Student: The target is a ribbon-helix-helix domain-containing protein from Azospirillum thermophilum.

Target sequence: MARTSGGKEGPLLVCRNVKVSGRRTSLRMEPYIWESLKEICEREGMTLNEICTQIDQRKGEANLTASIRVFIVSYYRTAIGVRGFSENGPSSILRKAMDDAVPLDD

Starting antibody Fv, with heavy (HC) and light (LC) chains each numbered sequentially: VH: QVQLVQSGAEVKKPGSSVKVSCKASGGNSSVRDISWVRQAPGQGLEWMGGIGDPRGTPNYAQKFQGRVTITADESTSTAYMELSSLRSEDTAVYYCARSYLSTYFFYFWGQGTLVTVSS VL: DIVMTQSPDSLAVSLGERATINCKSSQSLKKKGIKNPSLAWYQQKPGQPPKLLIYWASSQGSGVPDRFSGSGSGTDFTLTISSLQAEDVAVYYCQQAYKTPVTFGQGTKVEIK

A model of the two together, with the target as the first chain:
Amino acid sequence: MARTSGGKEGPLLVCRNVKVSGRRTSLRMEPYIWESLKEICEREGMTLNEICTQIDQRKGEANLTASIRVFIVSYYRTAIGVRGFSENGPSSILRKAMDDAVPLDD
Amino acid sequence: QVQLVQSGAEVKKPGSSVKVSCKASGGNSSVRDISWVRQAPGQGLEWMGGIGDPRGTPNYAQKFQGRVTITADESTSTAYMELSSLRSEDTAVYYCARSYLSTYFFYFWGQGTLVTVSS
Amino acid sequence: DIVMTQSPDSLAVSLGERATINCKSSQSLKKKGIKNPSLAWYQQKPGQPPKLLIYWASSQGSGVPDRFSGSGSGTDFTLTISSLQAEDVAVYYCQQAYKTPVTFGQGTKVEIK
């Protein structure tokens, strides 16, 4: 997990401008979240603006970046449900996921 | 980026059938959420039907129920629309168009296929 | 079926002036739990397929110039071209995406005055 300080998202957040539901906005999310969203966009043939707009239309009162993170988790959980878990087993998955999400830097 | 490339123009006799293909290429080549929309010369746009999941059941406008068959083949990234019992009023440009999540907002359109029905 | 009615059928506007096209649906296009109405606008030039301009009533499609905007709610919708350019000469269609069968307005031809 990237360290955060004070009332901001921390030094590992990447800010990108997107157009969501007809409005320009800035989203601040972790690089791994952006990479995951990009992968989903490529697989589904959607632009970043289009997928964020779809989520925004459905999120109700929830925060948009929070809704995006939940969507990404749901997407990959659905993909796992279609194929099942790998032969590596749960402990290999845990270590890989921990290393990818919260890398040991320095 | 997604491209939808349709088969070429066709000239058909009344009472025959036509099958138009729509191949998805470029970035995402999935044939999910494909609709078929036609436009008679000098006229507006008319939705004929669509298919969300390639393996699912297509949805047809009542006007075309019984004459239209919409299919999709994931292995070739190609969707098809077949219209049978052709009449002269079926002369039109036929478009395939793609949406997302069954929203029916058509982000991508094929170039159109002119089907002319004449004796 | 949901009937989509556009007005006017044709419109002549001077270059750089505002063009306004209205669209009325025979029933509300607002779905419960969805933020914006299921309404789209398309531009079609001769010999070309339609191009999506606006979806969800007010969201611009990819690559659409900022001069194109959509507004409206319930059953009454508007497409506005804030400063008409020569390349905007086309036919414009509204479309409901609320339910099948998907239906389009009859079209509005926009010309340079």
């Amino acid at each position: 997990m990237a360290r955060t300080s004070g009332g901001k998202e921390g030094p590992l957040l990447v800010c990108r401008n997107v157009k969501v539901s007809g409005r320009r906005t800035s989203l601040r999310m972790e690089p791994y979240i952006w990479e995951s969203l990009k992968e989903i966009c490529e697989r589904e043939g959607m632009t970043l603006n289009e997928i964020c707009t779809q989520i925004d239309q459905r999120k109700g009162e929830a925060n948009l970046t929070a809704s995006i993170r939940v969507f990404i988790v749901s997407y990959y959980r659905t993909a796992i449900g279609v194929r099942g878990f790998s032969e590596n087993g749960p402990s290999s998955i845990l270590r890989k996921a921990m290393d990818d999400a919260v890398p040991l830097d320095d | 980026q997604v491209q939808l490339v349709q088969s070429g123009a066709e000239v058909k006799k009344p009472g025959s059938s036509v099958k138009v293909s729509c191949k998805a290429s470029g970035g995402n080549s999935s044939v999910r959420d494909i609709s078929w929309v036609r436009q008679a010369p000098g006229q507006g746009l008319e939705w004929m039907g669509g298919i969300g999941d390639p393996r699912g059941t297509p949805n047809y406008a009542q006007k075309f129920q019984g004459r239209v068959t919409i299919t999709a083949d994931e292995s070739t990234s190609t969707a098809y629309m077949e219209l049978s019992s052709l009449r002269s009023e079926d002369t039109a440009v036929y478009y395939c168009a793609r949406s997302y999540l069954s929203t029916y907002f058509f982000y991508f359109w094929g170039q159109g296929t002119l089907v002319t029905v004449s004796s | 079926d949901i009937v989509m009615t556009q007005s006017p059928d044709s419109l002549a506007v001077s270059l750089g002036e505002r063009a306004t096209i209205n669209c009325k649906s025979s029933q509300s296009l607002k779905k419960k739990g969805i933020k914006n109405p299921s309404l789209a606008w398309y531009q079609q030039k001769p010999g070309q397929p339609p191009k999506l301009l606006i979806y969800w009533a007010s969201s611009q499609g990819s690559g659409v110039p900022d001069r194109f905007s959509g507004s409206g709610s319930g059953t009454d919708f508007t497409l506005t071209i804030s400063s008409l350019q020569a390349e905007d000469v086309a036919v414009y269609y509204c479309q409901q995406a609320y339910k099948t069968p998907v239906t389009f307005g009859q079209g509005t031809k926009v010309e340079i005055k």

Tutor: Nothing here is measured; all structures and effects on binding are a model's predictions.

Student: What does HC R98Y in CDR-H3 do?

Tutor: It is computed to be unfavorable. HC Arg98 only grazes target Glu44, yet with tyrosine the complex has no reliable pose. So faint a contact explains little, though the positive charge may suit this acidic spot.

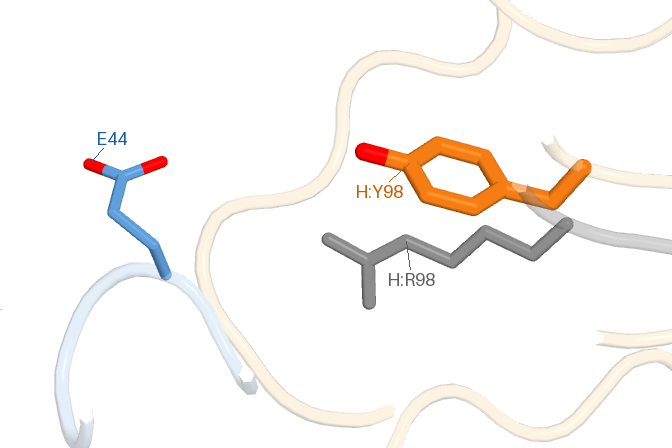
HC R98Y near target Glu44, with the old side chain gray, the new one orange and target residues blue. Only one of the repeated predictions is pictured each time, with dashes for its possible hydrogen bonds; the text goes by what most predictions agree on, which may be fewer bonds.

Student: And LC W56T in CDR-L2?

Tutor: That is computed to be strongly unfavorable. LC Trp56 rests against target Gln57, and threonine leaves the binding mode uncertain. It probably cannot cover the surface that the broad ring does.

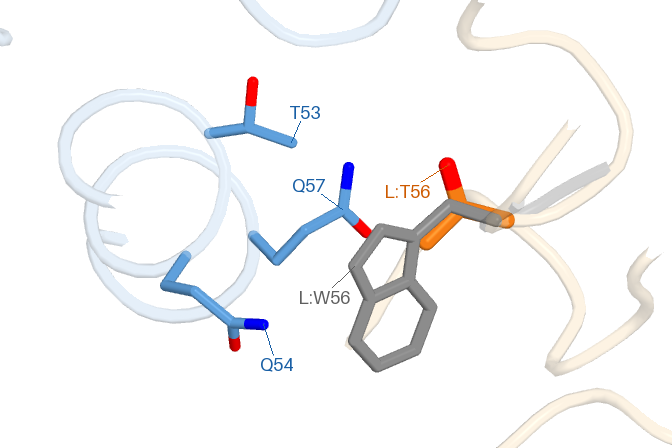
LC W56T, overlaid on the earlier pose, with target Thr53, Gln54 and Gln57.

Student: What about HC Y107H in CDR-H3?

Tutor: This replacement is computed to be favorable and gives a new incumbent. HC Tyr107 lies against target Glu50 and hydrogen-bonds to Gln54, whereas histidine only brushes Glu50. However, HC Tyr100 now packs against Glu50, LC Tyr55 hydrogen-bonds to it, and HC Arg32 replaces HC Asn28 in bonding to the target's Glu44 backbone. The smaller ring may let its neighbors settle better.

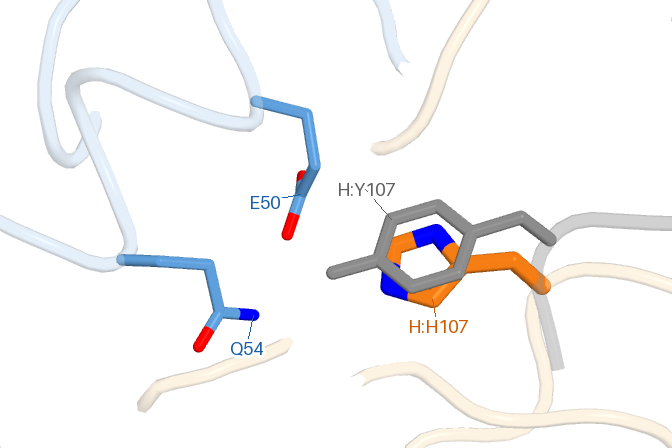
HC Y107H with target Glu50 and Gln54.

Student: How does LC Y55R, in the framework, compare with that incumbent?

Tutor: It is computed to be highly unfavorable. LC Tyr55 bonds to target Glu50 and packs against both it and Thr53; arginine yields no dependable pose. Despite the nearby acid, a flat ring seems to fit better than a flexible, charged chain.

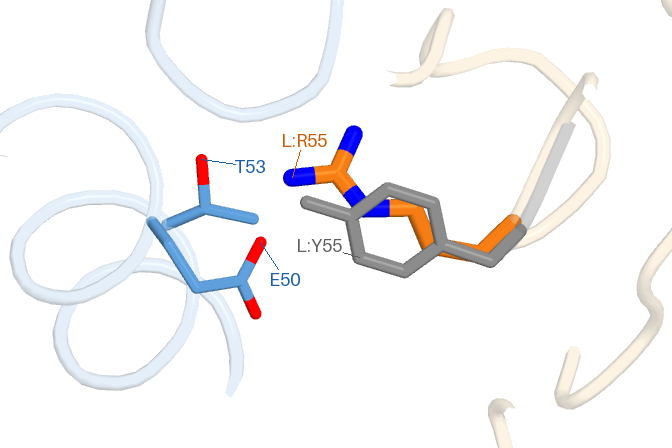
LC Y55R, overlaid on the earlier pose, with target Glu50 and Thr53.

Student: What happens with LC N36V in CDR-L1?

Tutor: The effect is computed to be strongly unfavorable. LC Asn36 sits against target Gln57 and hydrogen-bonds to it through both backbone and side chain. With valine, whose side chain cannot hydrogen-bond, the antibody has no convincing placement.

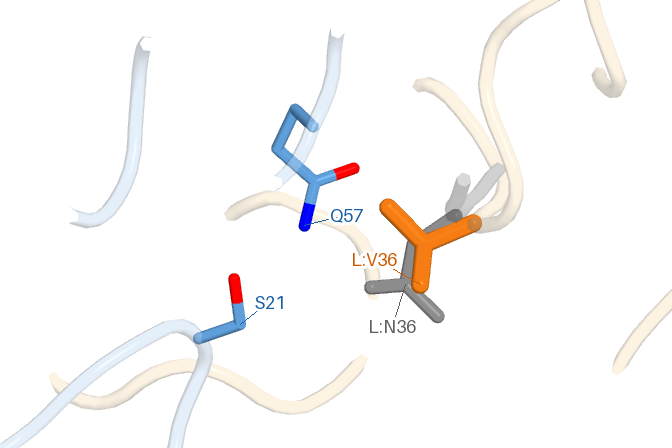
LC N36V, overlaid on the earlier pose, with target Ser21 and Gln57.

Student: And HC Y100R in CDR-H3?

Tutor: That design is computed to be very unfavorable. HC Tyr100 hydrogen-bonds to the target's Gly45 backbone and leans on Met46 and Glu50. Arginine leaves the pose unresolved, perhaps because the patch around the methionine prefers a ring to a charge.

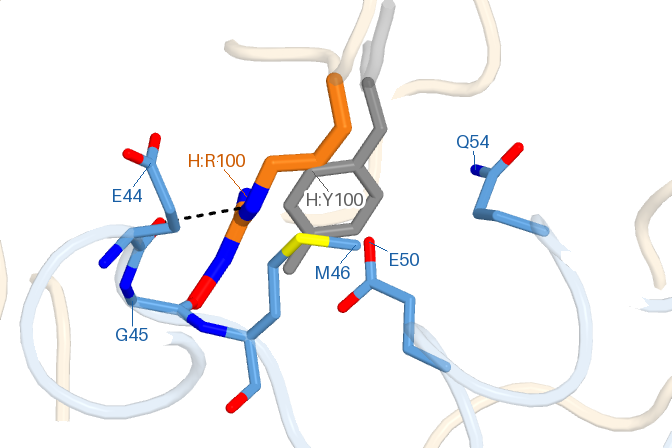
HC Y100R with target Glu44, Gly45, Met46, Glu50 and Gln54.

Student: Back at LC Asn36, what does N36K do?

Tutor: It is computed to be sharply unfavorable, with no trustworthy pose. Lysine can donate hydrogen bonds, but it is long and charged. Taken with valine, this suggests that target Gln57 needs a compact partner like asparagine, whose amide both donates and accepts.

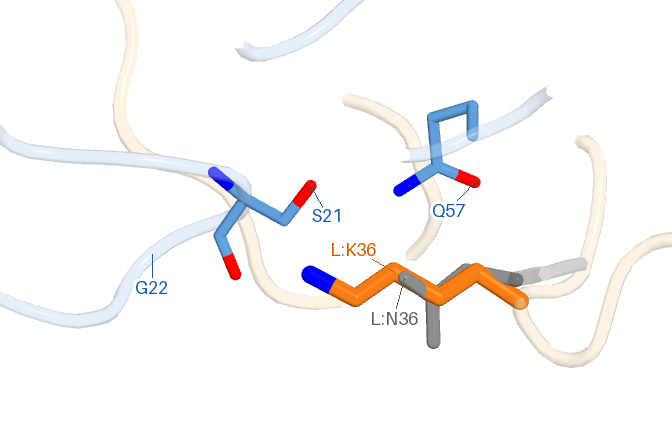
LC N36K, overlaid on the earlier pose, with target Ser21, Gly22 and Gln57.

Student: What about LC S58K in CDR-L2?

Tutor: The change is computed to be neutral, so the incumbent stays. Serine and lysine both just skim target Ser21 and Gly22, as expected of a tolerant edge position. HC Arg32 loses its bond to the target's Glu44 backbone at no evident cost.

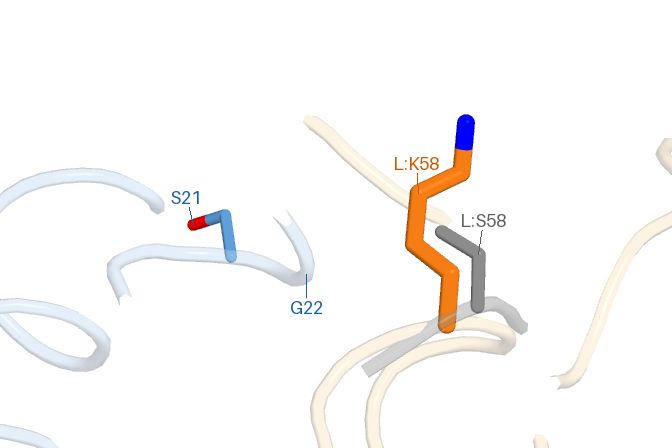
LC S58K with target Ser21 and Gly22.

Student: How does LC W56Y fare?

Tutor: It is computed to be favorable, and this design becomes the incumbent. LC Trp56 packs against target Thr53 and Gln57. Tyrosine gives up Thr53 but keeps Gln57 and adds a hydrogen bond to Gln54, while HC Arg32 lets go of Glu44. A ring tipped with a hydroxyl plausibly suits these glutamines, offering both a flat face and a polar partner.

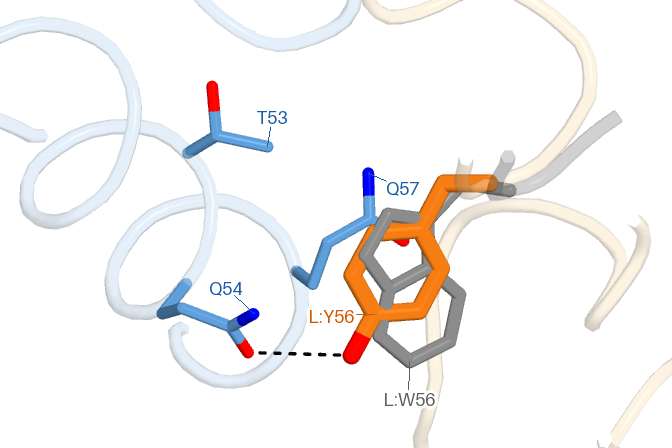
LC W56Y with target Thr53, Gln54 and Gln57.

Student: And from there, LC Y56M?

Tutor: Methionine is computed to be strongly unfavorable. Tyrosine's hold on target Gln54 and Gln57 gives way to an uncertain pose. Hydrophobic bulk alone apparently cannot stand in for the ring.

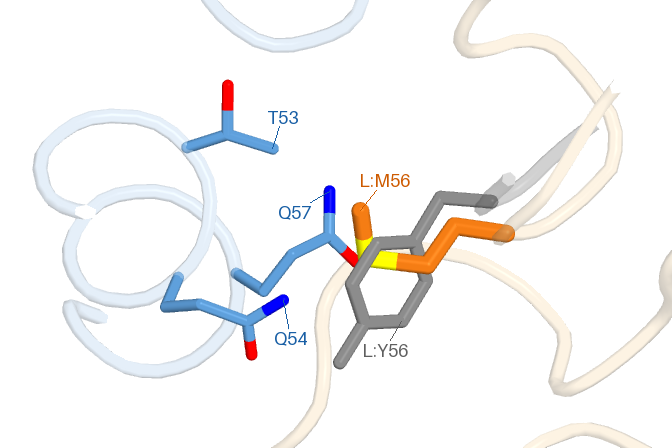
LC Y56M with target Thr53, Gln54 and Gln57.

Student: What does HC L101T in CDR-H3 do?

Tutor: By a wide margin, it is computed to be unfavorable. HC Leu101 nestles against target Gln54 and Arg58, while threonine hardly reaches Gln54. LC Tyr56 also loses its bond to Gln54, and HC Asn28 its packing against Glu44. Leucine probably covers the hydrocarbon stems of Gln54 and Arg58 and steadies the surrounding contacts.

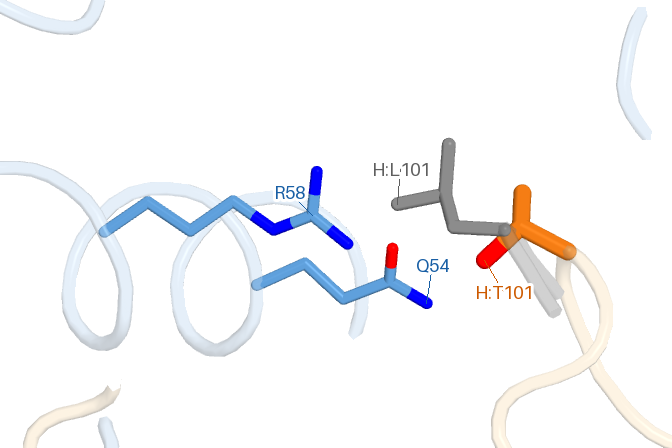
HC L101T with target Gln54 and Arg58.

Student: What about LC Y56N?

Tutor: That is computed to be very unfavorable, and no clear pose emerges. Asparagine can hydrogen-bond, but it probably lacks the reach and surface that let tyrosine bond to target Gln54 while lying against Gln57.

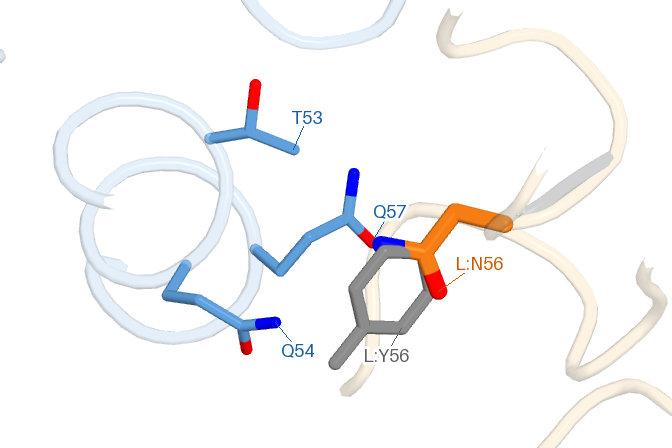
LC Y56N, overlaid on the earlier pose, with target Thr53, Gln54 and Gln57.

Student: And HC Y100F?

Tutor: Phenylalanine is computed to be favorable and joins the incumbent. Tyrosine's bond to the target's Gly45 backbone and its contact with Glu50 disappear, and the ring now packs against Gly45 and Met46. Given the arginine result, the ring seems to be what matters, and dropping the hydroxyl may let it sit more snugly.

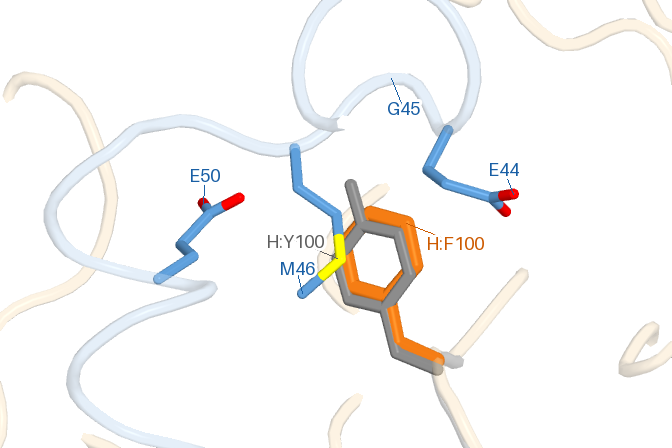
HC Y100F with target Glu44, Gly45, Met46 and Glu50.

Student: What happens with HC R55Y in CDR-H2?

Tutor: It is computed to be neutral and is not kept. Neither residue makes lasting contact with the target, which likely explains why such different chemistry matters so little.

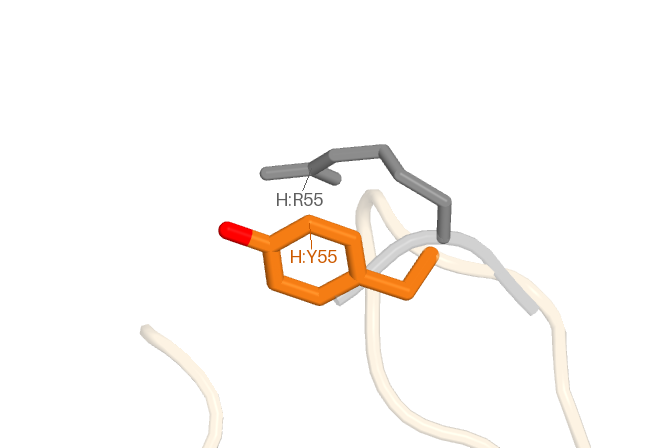
HC R55Y, with no target residue close enough to show.

Student: How about LC Y56S?

Tutor: Serine is computed to be highly unfavorable. LC Tyr56 bonds to target Gln54 and packs against it and Gln57, whereas serine scarcely meets either. The hydroxyl evidently needs the ring to carry it into place.

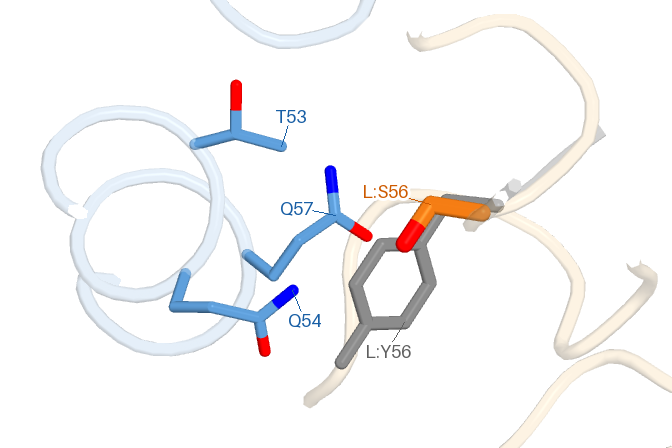
LC Y56S with target Thr53, Gln54 and Gln57.

Student: And LC Y55F?

Tutor: This one is computed to be neutral, leaving the incumbent in place. By now LC Tyr55 simply packs against target Thr53, as phenylalanine does, so the hydroxyl looks dispensable. Elsewhere, HC Asn28 gains packing against target Pro90 and a hydrogen bond to Ser91, while HC Arg32 approaches the like-charged target Arg95, with no net benefit.

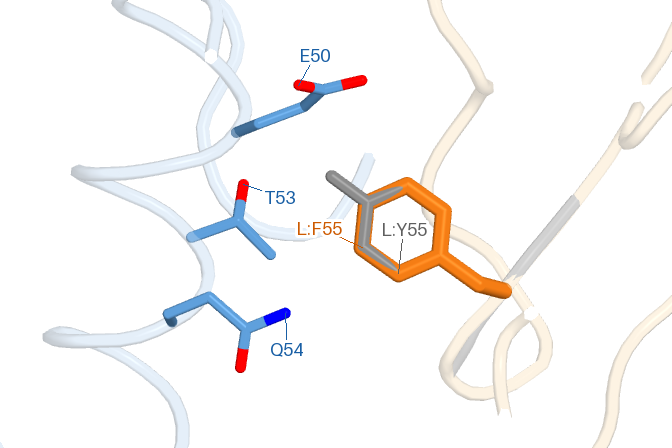
LC Y55F, with the old binder overlaid on the new pose, beside target Glu50, Thr53 and Gln54.

Student: Which design is best overall?

Tutor: The one carrying HC Y107H, LC W56Y and HC Y100F. It is computed to be far more favorable than the start, although its predicted interface is only moderately certain.

Final sequence: VH: QVQLVQSGAEVKKPGSSVKVSCKASGGNSSVRDISWVRQAPGQGLEWMGGIGDPRGTPNYAQKFQGRVTITADESTSTAYMELSSLRSEDTAVYYCARSFLSTYFFHFWGQGTLVTVSS VL: DIVMTQSPDSLAVSLGERATINCKSSQSLKKKGIKNPSLAWYQQKPGQPPKLLIYYASSQGSGVPDRFSGSGSGTDFTLTISSLQAEDVAVYYCQQAYKTPVTFGQGTKVEIK

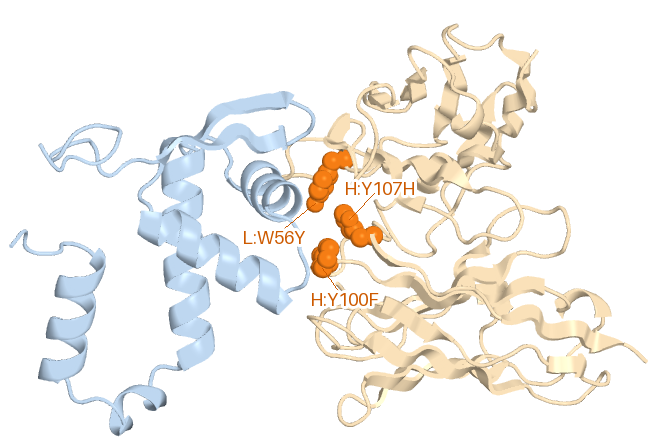
The final complex, with the target pale blue, the binder pale orange and side chains that differ from the start as orange spheres.

Student: So what does this target want from a binder?

Tutor: The predictions favor rings and well-fitted polar groups along the target helix from Glu50 to Arg58 and the loop before it. On HC, that means Phe100 against Gly45 and Met46, a sizable nonpolar residue like Leu101 against Gln54 and Arg58, and His107, which hydrogen-bonds to Glu50 in the final model. On LC, it means tyrosine or phenylalanine at 55 against Thr53, Tyr56 spanning Gln54 and Gln57, and Asn36 bonding to Gln57.

The model also keeps salt bridges from LC Lys35 to target Asp56 and from LC Asp66 to target Lys19 and Arg24, though no replacement tests them. LC Ser58 and HC Arg55 appear tolerant. The predictions argue against losing the ring at LC 56, arginine at LC 55 or HC 100, valine or lysine at LC 36, threonine at HC 101 and tyrosine at HC 98.